Fitting a nanobody to a bacterial UPF0102 protein

A protein surface that mixes oily and charged groups poses an awkward problem: a binder has to shield the oily parts from water without stranding the charges. Our site, on the bacterial UPF0102 protein E6J64_12435, spreads this mixture across helix, strand and loop, with leucines and aromatic rings lying among arginines and an aspartate.

The target sequence: MSTARQRFGDLGEKAAEELLAGQGYRIVARKHRCPRGEVDLVAEHGDLLVFVEVRTRATSAFGGPEETVGTAKQQRLIRAARDFLARWRGAPRDLRFDVIAVVDAPGGPRVEHFPGAFDTPY

The starting nanobody: QVQLQESGGGLVQAGDSLRLSCAASGRTSSIYSMGWFRQAPGKEREFVAGIRLSDGSTHYADFVKGRFTISRDNVKNTVYLQMNSLKPEDTAVYYCAALEANVLTRGLGLYEYWGQGTQVTVSS

Structure prediction before any mutation:
């Protein structure tokens, strides 16, 4: 059982939501899942529809390889994005994929937002 | 249920222009966005330009730098890529792609329909 890990992931998502809200994003979906895919947050900001992957980091290193989203995770995100879009009836949007990194720290979570962190090449 | 056919590729010299066409056929009323991608030998396929058919909004890759223009003819279900000031680095197979959702994306993995590609070769 990884109840502590599950709770830390939930705290990371809440911290990510708070950061996005403070930046003027509107959250339109949380934990969107389909049989072979998942995305942590879907948000609107201006003319953008943004699919957000929230990553918890165990280290304080910034901008390193651990900030990248691996191919398998990108494919799961793509599948979830396709599933979301099949039912999307909102206004026309430009898409963006973001990463939000959350580091567990003694003074509370530190949160960093990487807009457009990856394209969906696969 | 949707087929895409590219045309207009060929061999040209640096500085020349080419116009690529992509004709969509089949159930085209469900297509809301189209784009162009390219793949040079030994490289990954990359986004070139996209257009949202509903409102004509466009996006371009940074390397385009104003040299290419994507446009549409909704009556003919065709999009075009006007390529000016061609460079040897533009040598690639150019692919047309289409998407049913009313969004514009650079994300190759979100495009549902693909053409077979047309070769563009730019000699120095």
């Amino acid at each position: 059982m990884s109840t502590a890990r599950q709770r830390f992931g939930d705290l990371g998502e809440k911290a990510a939501e708070e950061l996005l809200a403070g930046q003027g994003y509107r959250i339109v979906a949380r934990k969107h899942r389909c049989p072979r895919g998942e995305v942590d947050l879907v948000a609107e900001h201006g003319d953008l529809l943004v699919f957000v992957e929230v990553r918890t980091r165990a280290t304080s290193a910034f901008g390193g390889p651990e900030e990248t989203v691996g191919t398998a995770k990108q494919q799961r995100l793509i599948r979830a994005a396709r599933d979301f879009l099949a039912r999307w009836r909102g206004a026309p949007r430009d898409l963006r994929f973001d990463v939000i990194a959350v580091v567990d720290a003694p003074g509370g979570p530190r949160v960093e937002h990487f807009p457009g962190a990856f394209d969906t090449p696969y | 249920q949707v087929q895409l056919q590219e045309s207009g590729g060929g061999l040209v010299q640096a500085g020349d222009s080419l116009r690529l066409s992509c004709a969509a056929s089949g159930r085209t009323s469900s297509i809301y966005s189209m784009g162009w991608f390219r793949q040079a030998p030994g490289k990954e396929r990359e986004f070139v330009a996209g257009i949202r058919l509903s409102d004509g909004s466009t996006h371009y890759a940074d390397f385009v730098k104003g040299r290419f223009t994507i446009s549409r003819d909704n009556v003919k279900n065709t999009v075009y890529l006007q390529m000016n000031s061609l460079k040897p680095e533009d040598t690639a197979v150019y692919y047309c792609a289409a998407l049913e959702a009313n969004v514009l994306t650079r994300g190759l993995g979100l495009y549902e329909y693909w053409g077979q590609g047309t070769q563009v070769t730019v000699s120095s």

Nothing here has been tested at the bench; the structures and all effects on binding are computed predictions. Residues are numbered sequentially along each chain, without an antibody scheme.

The starting nanobody meets the target mostly through its CDR3 loop. The backbone of its Leu104 hydrogen-bonds to the backbone of target Arg93 and Leu95, while its Val103 and Leu110 supply nonpolar contact. From CDR2, Arg52 forms a salt bridge with target Asp94. Each candidate is built on the best design so far, the template, and compared with it.

The first candidate is Ser54Pro/Leu104Val, and the predicted verdict is a loss. In the template, binder Ser54 only grazes target Pro92, while binder Leu104 pairs with the target's strand. The variant has no reliable pose. Proline restricts the backbone and valine branches right beside it, so either could disturb a loop's shape.

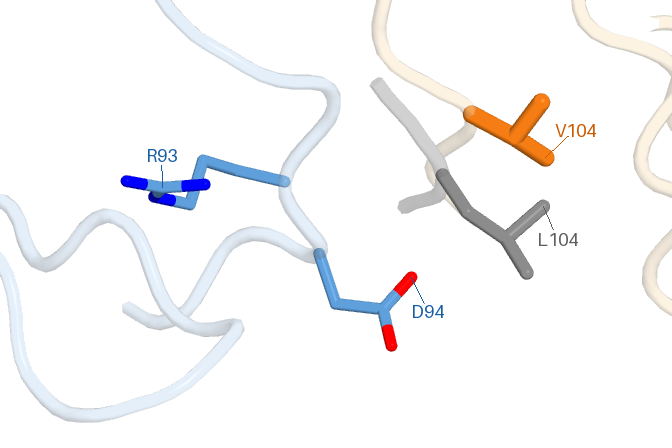
Leu104Val beside target Arg93 and Asp94, with the old side chain in gray, the new one in orange and target residues in blue. In every panel, a dashed line is a polar contact in that particular model; the description keeps to bonds found in a majority of the models.

Arg52Glu/Asn102Thr: a worse binder, by prediction. Besides its salt bridge, binder Arg52 hydrogen-bonds to the backbone of target Arg93, and both it and binder Asn102 rest on target Pro92. The new contacts are uncertain, but glutamate would bring a negative charge toward target Asp94. Repulsion is a plausible cause, though the threonine may contribute.

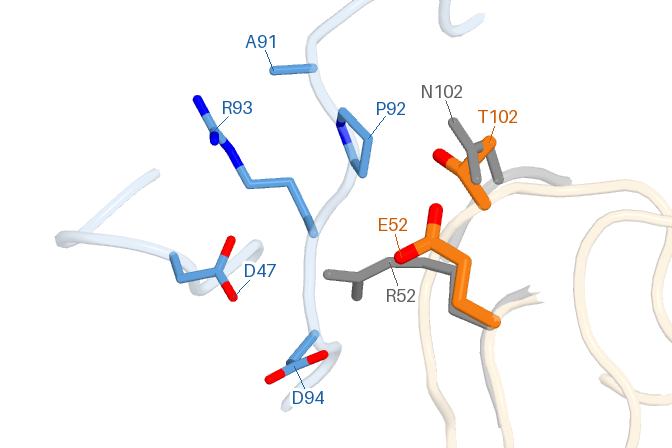
Arg52Glu/Asn102Thr overlaid on the template's pose, near target Pro92, Arg93 and Asp94.

The predicted grip of the Leu104Arg/Leu110Tyr variant loosens. Binder Leu104 lies along the target's strand, and binder Leu110 leans on target Phe97. One leucine gives way to a charge and the other to a larger ring with a polar tip. With no trustworthy placement for the variant, we cannot tell which matters more.

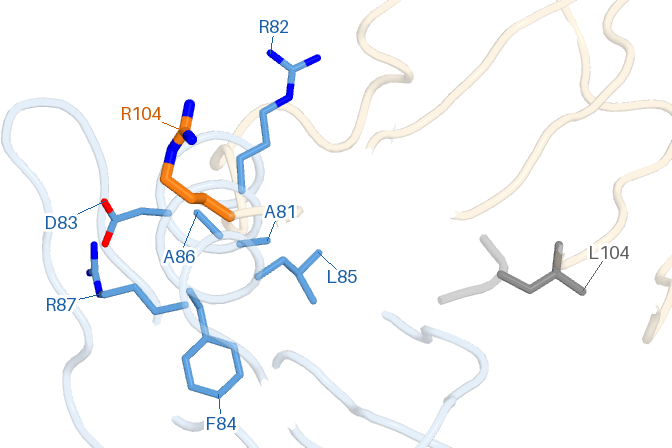
Leu104Arg overlaid on the template's pose, with target residues Ala81 through Arg87.

The modeled complex suggests that Ser54Tyr loosens binding relative to the template. The binder's serine sits at the fringe of the interface, by target Pro92. A tyrosine ring can stack on proline, yet this variant finds no convincing pose. Perhaps the position has too little room for a ring.

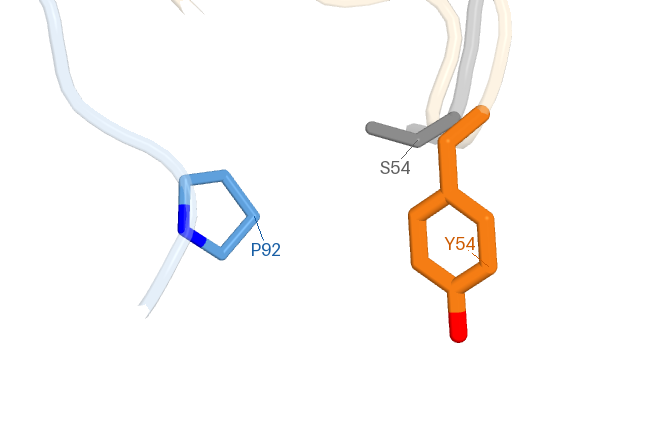
Ser54Tyr overlaid on the template's pose, beside target Pro92.

If Arg106Lys is introduced, binding is predicted to improve. The binder's arginine has no consistent partner, whereas lysine just reaches target Asp119. Its compact positive tip may suit that carboxylate, although so faint a contact hardly explains the gain. Lys106 joins the template.

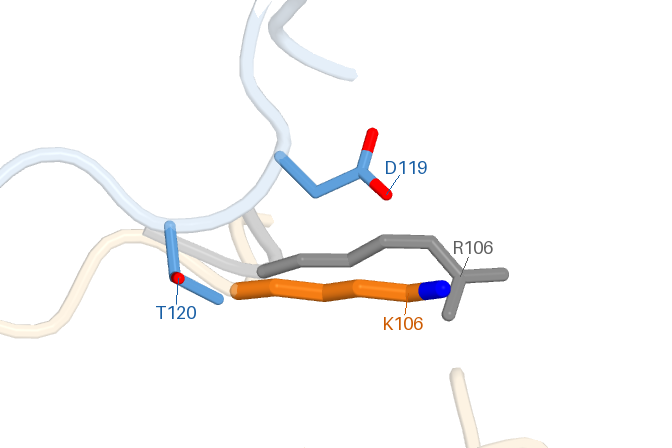
Arg106Lys with target Asp119 and Thr120.

For Arg52Ser/Leu110Met, the computed verdict is a loss. Serine is short and uncharged, so it cannot reproduce the salt bridge from binder Arg52 to target Asp94. Methionine keeps binder position 110 oily but makes it more flexible. The variant's pose is unresolved; the missing arginine is a natural suspect, though neither substitution is tested alone.

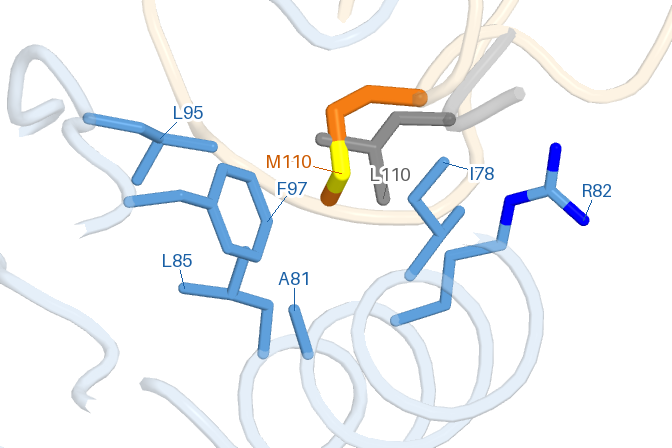
Leu110Met among target Ile78, Ala81, Arg82, Leu85, Leu95 and Phe97.

Tyr111Arg: a far worse binder in the model. Binder Tyr111 makes only glancing contact with target Arg82, and the variant cannot be placed reliably. That small contact does not account for so large a loss. The new arginine may repel the target's, or the ring may help hold CDR3 in shape.

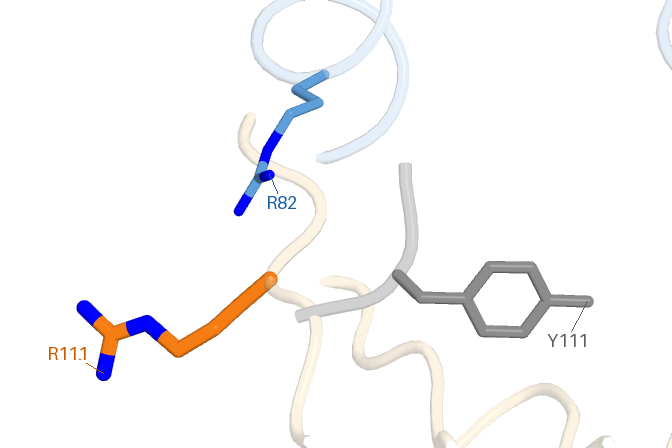
Tyr111Arg overlaid on the template's pose, beside target Arg82.

With Asn102Tyr/Leu108Asp, the predicted grip loosens sharply. Binder Asn102 sits against target Pro92, and binder Leu108 brushes target Pro121. No dependable complex emerges for the variant. Extra bulk near the paired backbones could be costly, as could exchanging an oily side chain for a charged one.

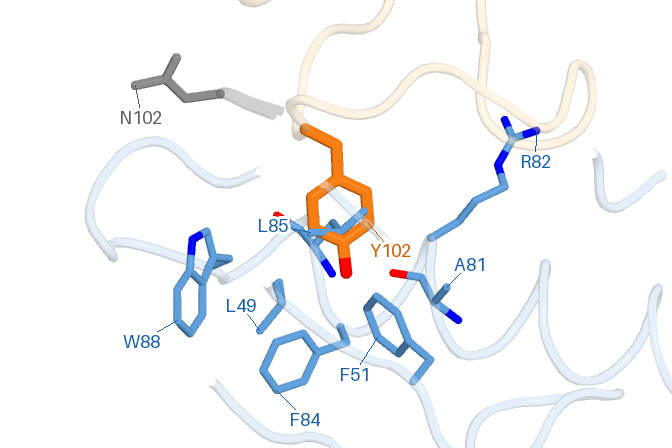
Asn102Tyr overlaid on the template's pose, with target residues including Leu49, Leu85 and Trp88.

Modeling suggests that Asp55Glu weakens binding compared with the template. Binder Asp55 lies just within reach of target Pro92, and glutamate keeps the charge while adding a methylene group. The variant's position is uncertain, and the contacts offer no explanation for the loss.

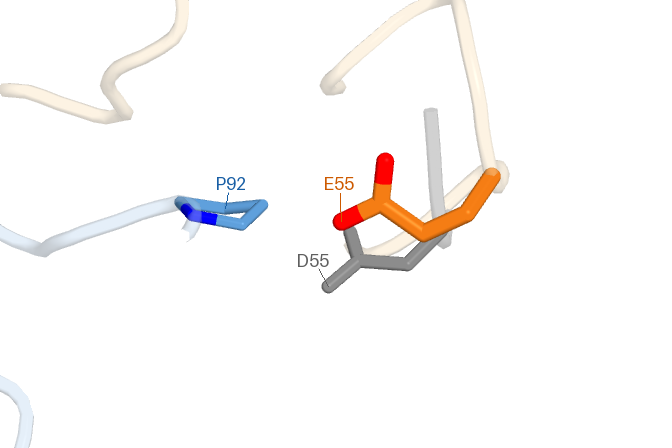
Asp55Glu beside target Pro92.

If Ser54Arg/Gly109Gln is introduced, the expected result is severe impairment. Binder Ser54 skims target Pro92, and the backbone of binder Gly109 hydrogen-bonds to target Arg82. The variant yields no credible pose. Arginine may crowd position 54, as tyrosine might have, but its effect cannot be separated from the glutamine's.

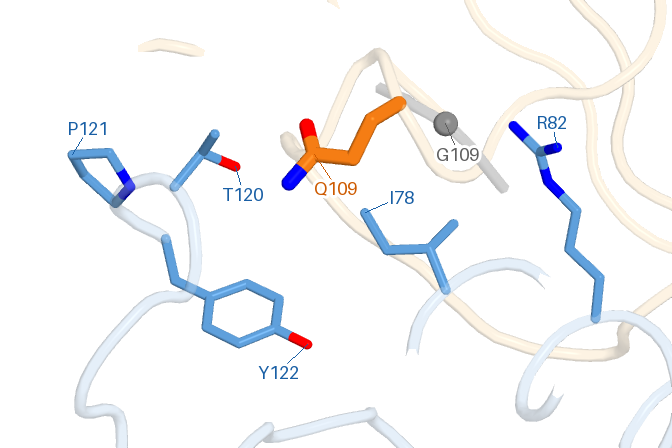
Gly109Gln with target Ile78, Arg82, Thr120, Pro121 and Tyr122.

Next is Gly107Ile/Glu112Asn, and the predicted verdict is a large gain. Neither original binder residue has a lasting target contact. Now Ile107 settles against target Ile78 and Phe97, and Asn112 lightly touches target Arg82. Elsewhere, binder Lys106 forms a salt bridge with target Asp119 and binder Leu110 gains contact with target Ala81, while binder His59 leaves target Asp94.

Isoleucine plausibly helps by covering oily surface that glycine cannot reach, and it may also steady the loop. Removing the charge at position 112 could matter too, so the credit belongs to the pair. Both enter the template.

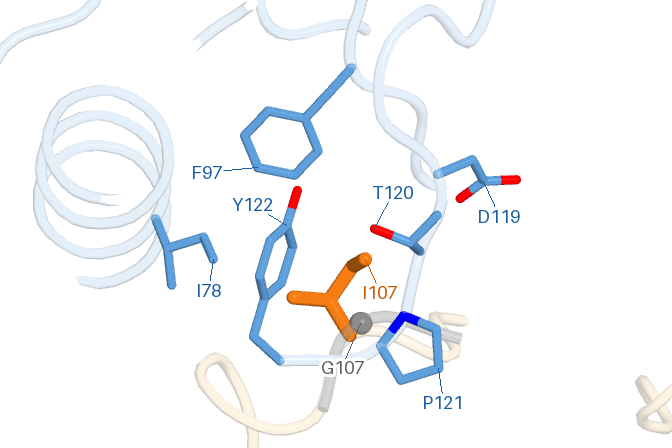
Gly107Ile with target Ile78, Phe97 and Asp119 through Tyr122.

Gly109Glu: essentially no change in predicted binding. The binder's new glutamate keeps the backbone hydrogen bond to target Arg82, hydrogen-bonds to target Gln75 and lies against target Ile78. Binder Phe47 and Lys106 pick up target Tyr122, and binder His59 returns to target Asp94. However, the binder loses the Lys106 salt bridge, Leu110's contact with target Leu85 and Tyr111's backbone hydrogen bond to target Arg82. The exchanges appear to cancel, and the template keeps its glycine.

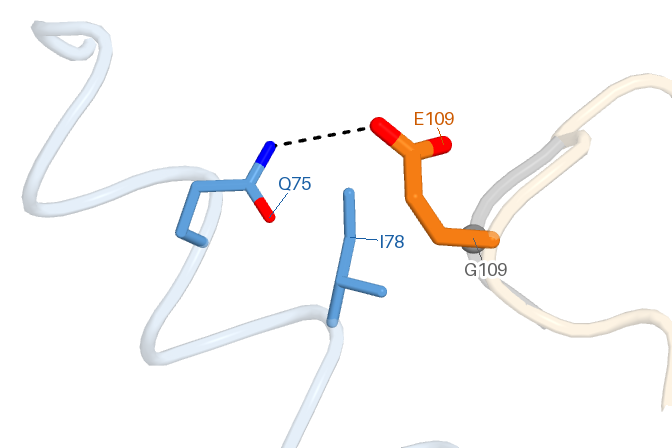
Gly109Glu with target Gln75 and Ile78.

The modeled grip of the Leu104Arg/Leu110Asp variant loosens greatly. In the template, binder Leu110 nestles among target Ile78, Ala81, Arg82, Leu85 and Leu95. The variant has no settled pose, but burying a carboxylate in that largely oily patch should be expensive. Arg104, on the binder's strand-pairing segment, also appeared in an earlier losing pair and may share the blame.

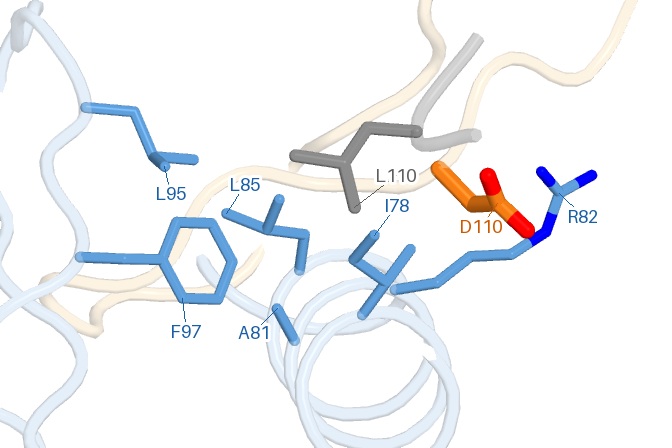
Leu110Asp overlaid on the template's pose, among target Ile78, Ala81, Arg82, Leu85, Leu95 and Phe97.

The modeled complex suggests that Asn112Tyr loosens binding versus the template. Where the binder's asparagine only grazes target Arg82, tyrosine presses against it, and the backbone of binder Tyr111 loses its hydrogen bond to that arginine. The added packing may be worth less than the bond it costs.

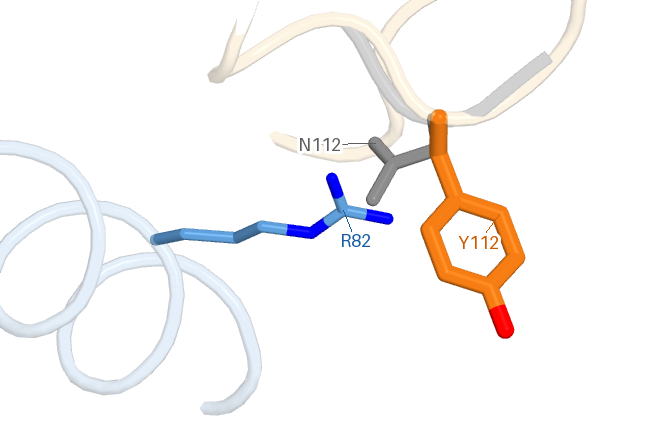
Asn112Tyr beside target Arg82.

If Tyr111Trp is introduced, binding is predicted to suffer badly. Binder Tyr111 holds target Arg82 through its backbone, and the variant's contacts cannot be established. Since uncharged tryptophan fares poorly as arginine did, repulsion cannot explain both results. More likely, tyrosine's size and shape help position this stretch of CDR3.

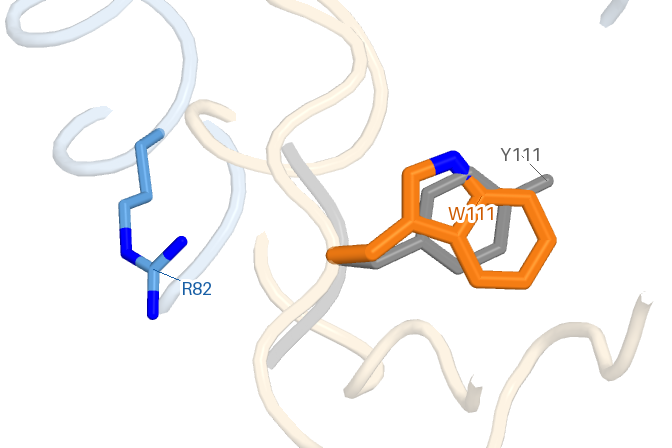
Tyr111Trp overlaid on the template's pose, beside target Arg82.

For Leu104Phe/Gly109Glu, the computed verdict is a gain. Binder Phe104 preserves the backbone pairing with target Arg93 and Leu95 and adds packing against target Asp94, which also gains a hydrogen bond from binder His59. Binder Glu109 rests on target Ile78 and keeps its backbone bond to target Arg82. In exchange, binder Lys106 lets go of target Asp119, and binder Leu110 of target Leu85.

Gly109Glu alone was neutral on this same template, which points to phenylalanine, by itself or together with the glutamate. Its flat ring may cover the target's strand more fully than leucine does. Both substitutions are carried forward.

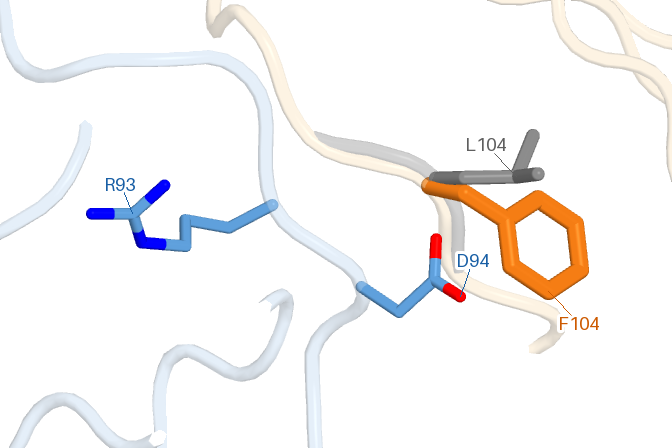
Leu104Phe with target Arg93 and Asp94.

Asn102His/Val103Pro: a much worse binder, by prediction. Binder Asn102 touches target Pro92 and pairs backbone to backbone with target Arg93, while binder Val103 fits against target Leu85, Trp88, Arg93 and Leu95. The variant lacks a believable pose. Proline has no backbone NH and suits strands poorly, so it may disrupt this segment, though histidine could also be responsible.

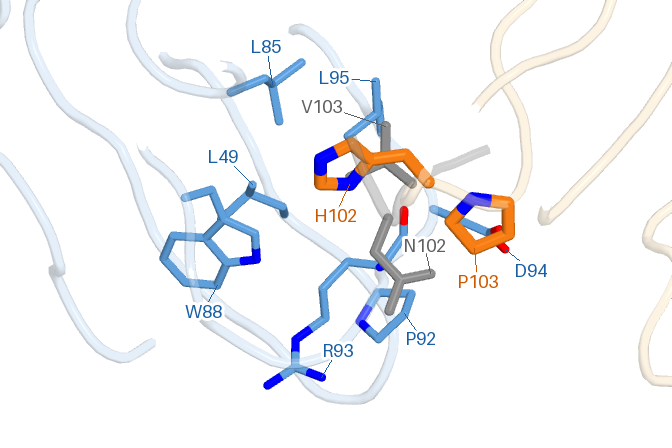
Asn102His/Val103Pro with target residues including Leu85, Trp88, Pro92, Arg93 and Leu95.

The predicted grip of the Ser54Thr/Ile107Thr variant stays about the same. Binder Thr54 brushes target Pro92 just as serine does. Binder Ile107 contacts target Ile78 in this template, and Thr107 reaches both that residue and target Phe97. Threonine branches like isoleucine and may preserve enough of its packing, though the substitutions could also offset each other. Neither is adopted.

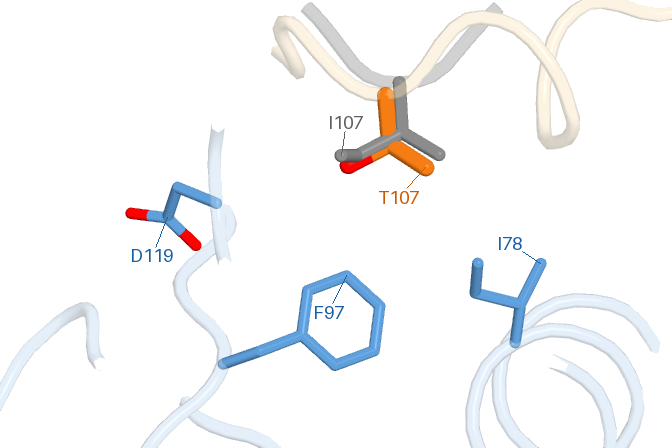
Ile107Thr with target Ile78, Phe97 and Asp119.

The best design overall carries Leu104Phe/Arg106Lys/Gly107Ile/Gly109Glu/Glu112Asn. It is predicted to bind far better than the starting nanobody, with moderate confidence in the modeled interface.

Its sequence: QVQLQESGGGLVQAGDSLRLSCAASGRTSSIYSMGWFRQAPGKEREFVAGIRLSDGSTHYADFVKGRFTISRDNVKNTVYLQMNSLKPEDTAVYYCAALEANVFTKILELYNYWGQGTQVTVSS

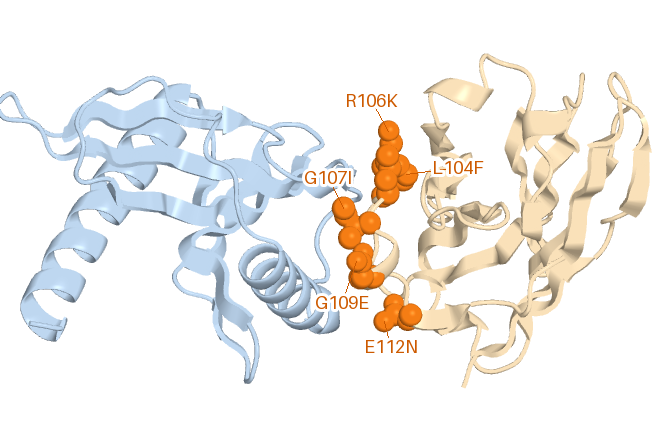
The final complex, with the target in pale blue, the binder in pale orange and the side chains that differ from the start as orange spheres.

The predictions favor a binder whose CDR3 pairs with the target's backbone at Arg93 and Leu95 while covering the oily surface nearby. On the binder, that means Asn102, a compact nonpolar Val103 and preferably phenylalanine at 104. Leucine at binder position 110 fits against the target's helix. A branched side chain at binder position 107 reaches target Ile78, with threonine apparently able to stand in for isoleucine.

Around that core, the predictions favor keeping binder Arg52 opposite target Asp94 and the backbone of binder position 109 bonded to target Arg82, which both glycine and glutamate allow. Elsewhere on the binder they prefer tyrosine at 111, lysine over arginine at 106, asparagine over tyrosine at 112, aspartate over glutamate at 55 and a small residue at 54. Replacing Tyr111 draws the clearest warning. Paired substitutions argue more tentatively against removing Arg52 or Asn102, and against proline at 103, arginine at 104 or a negative charge at 110.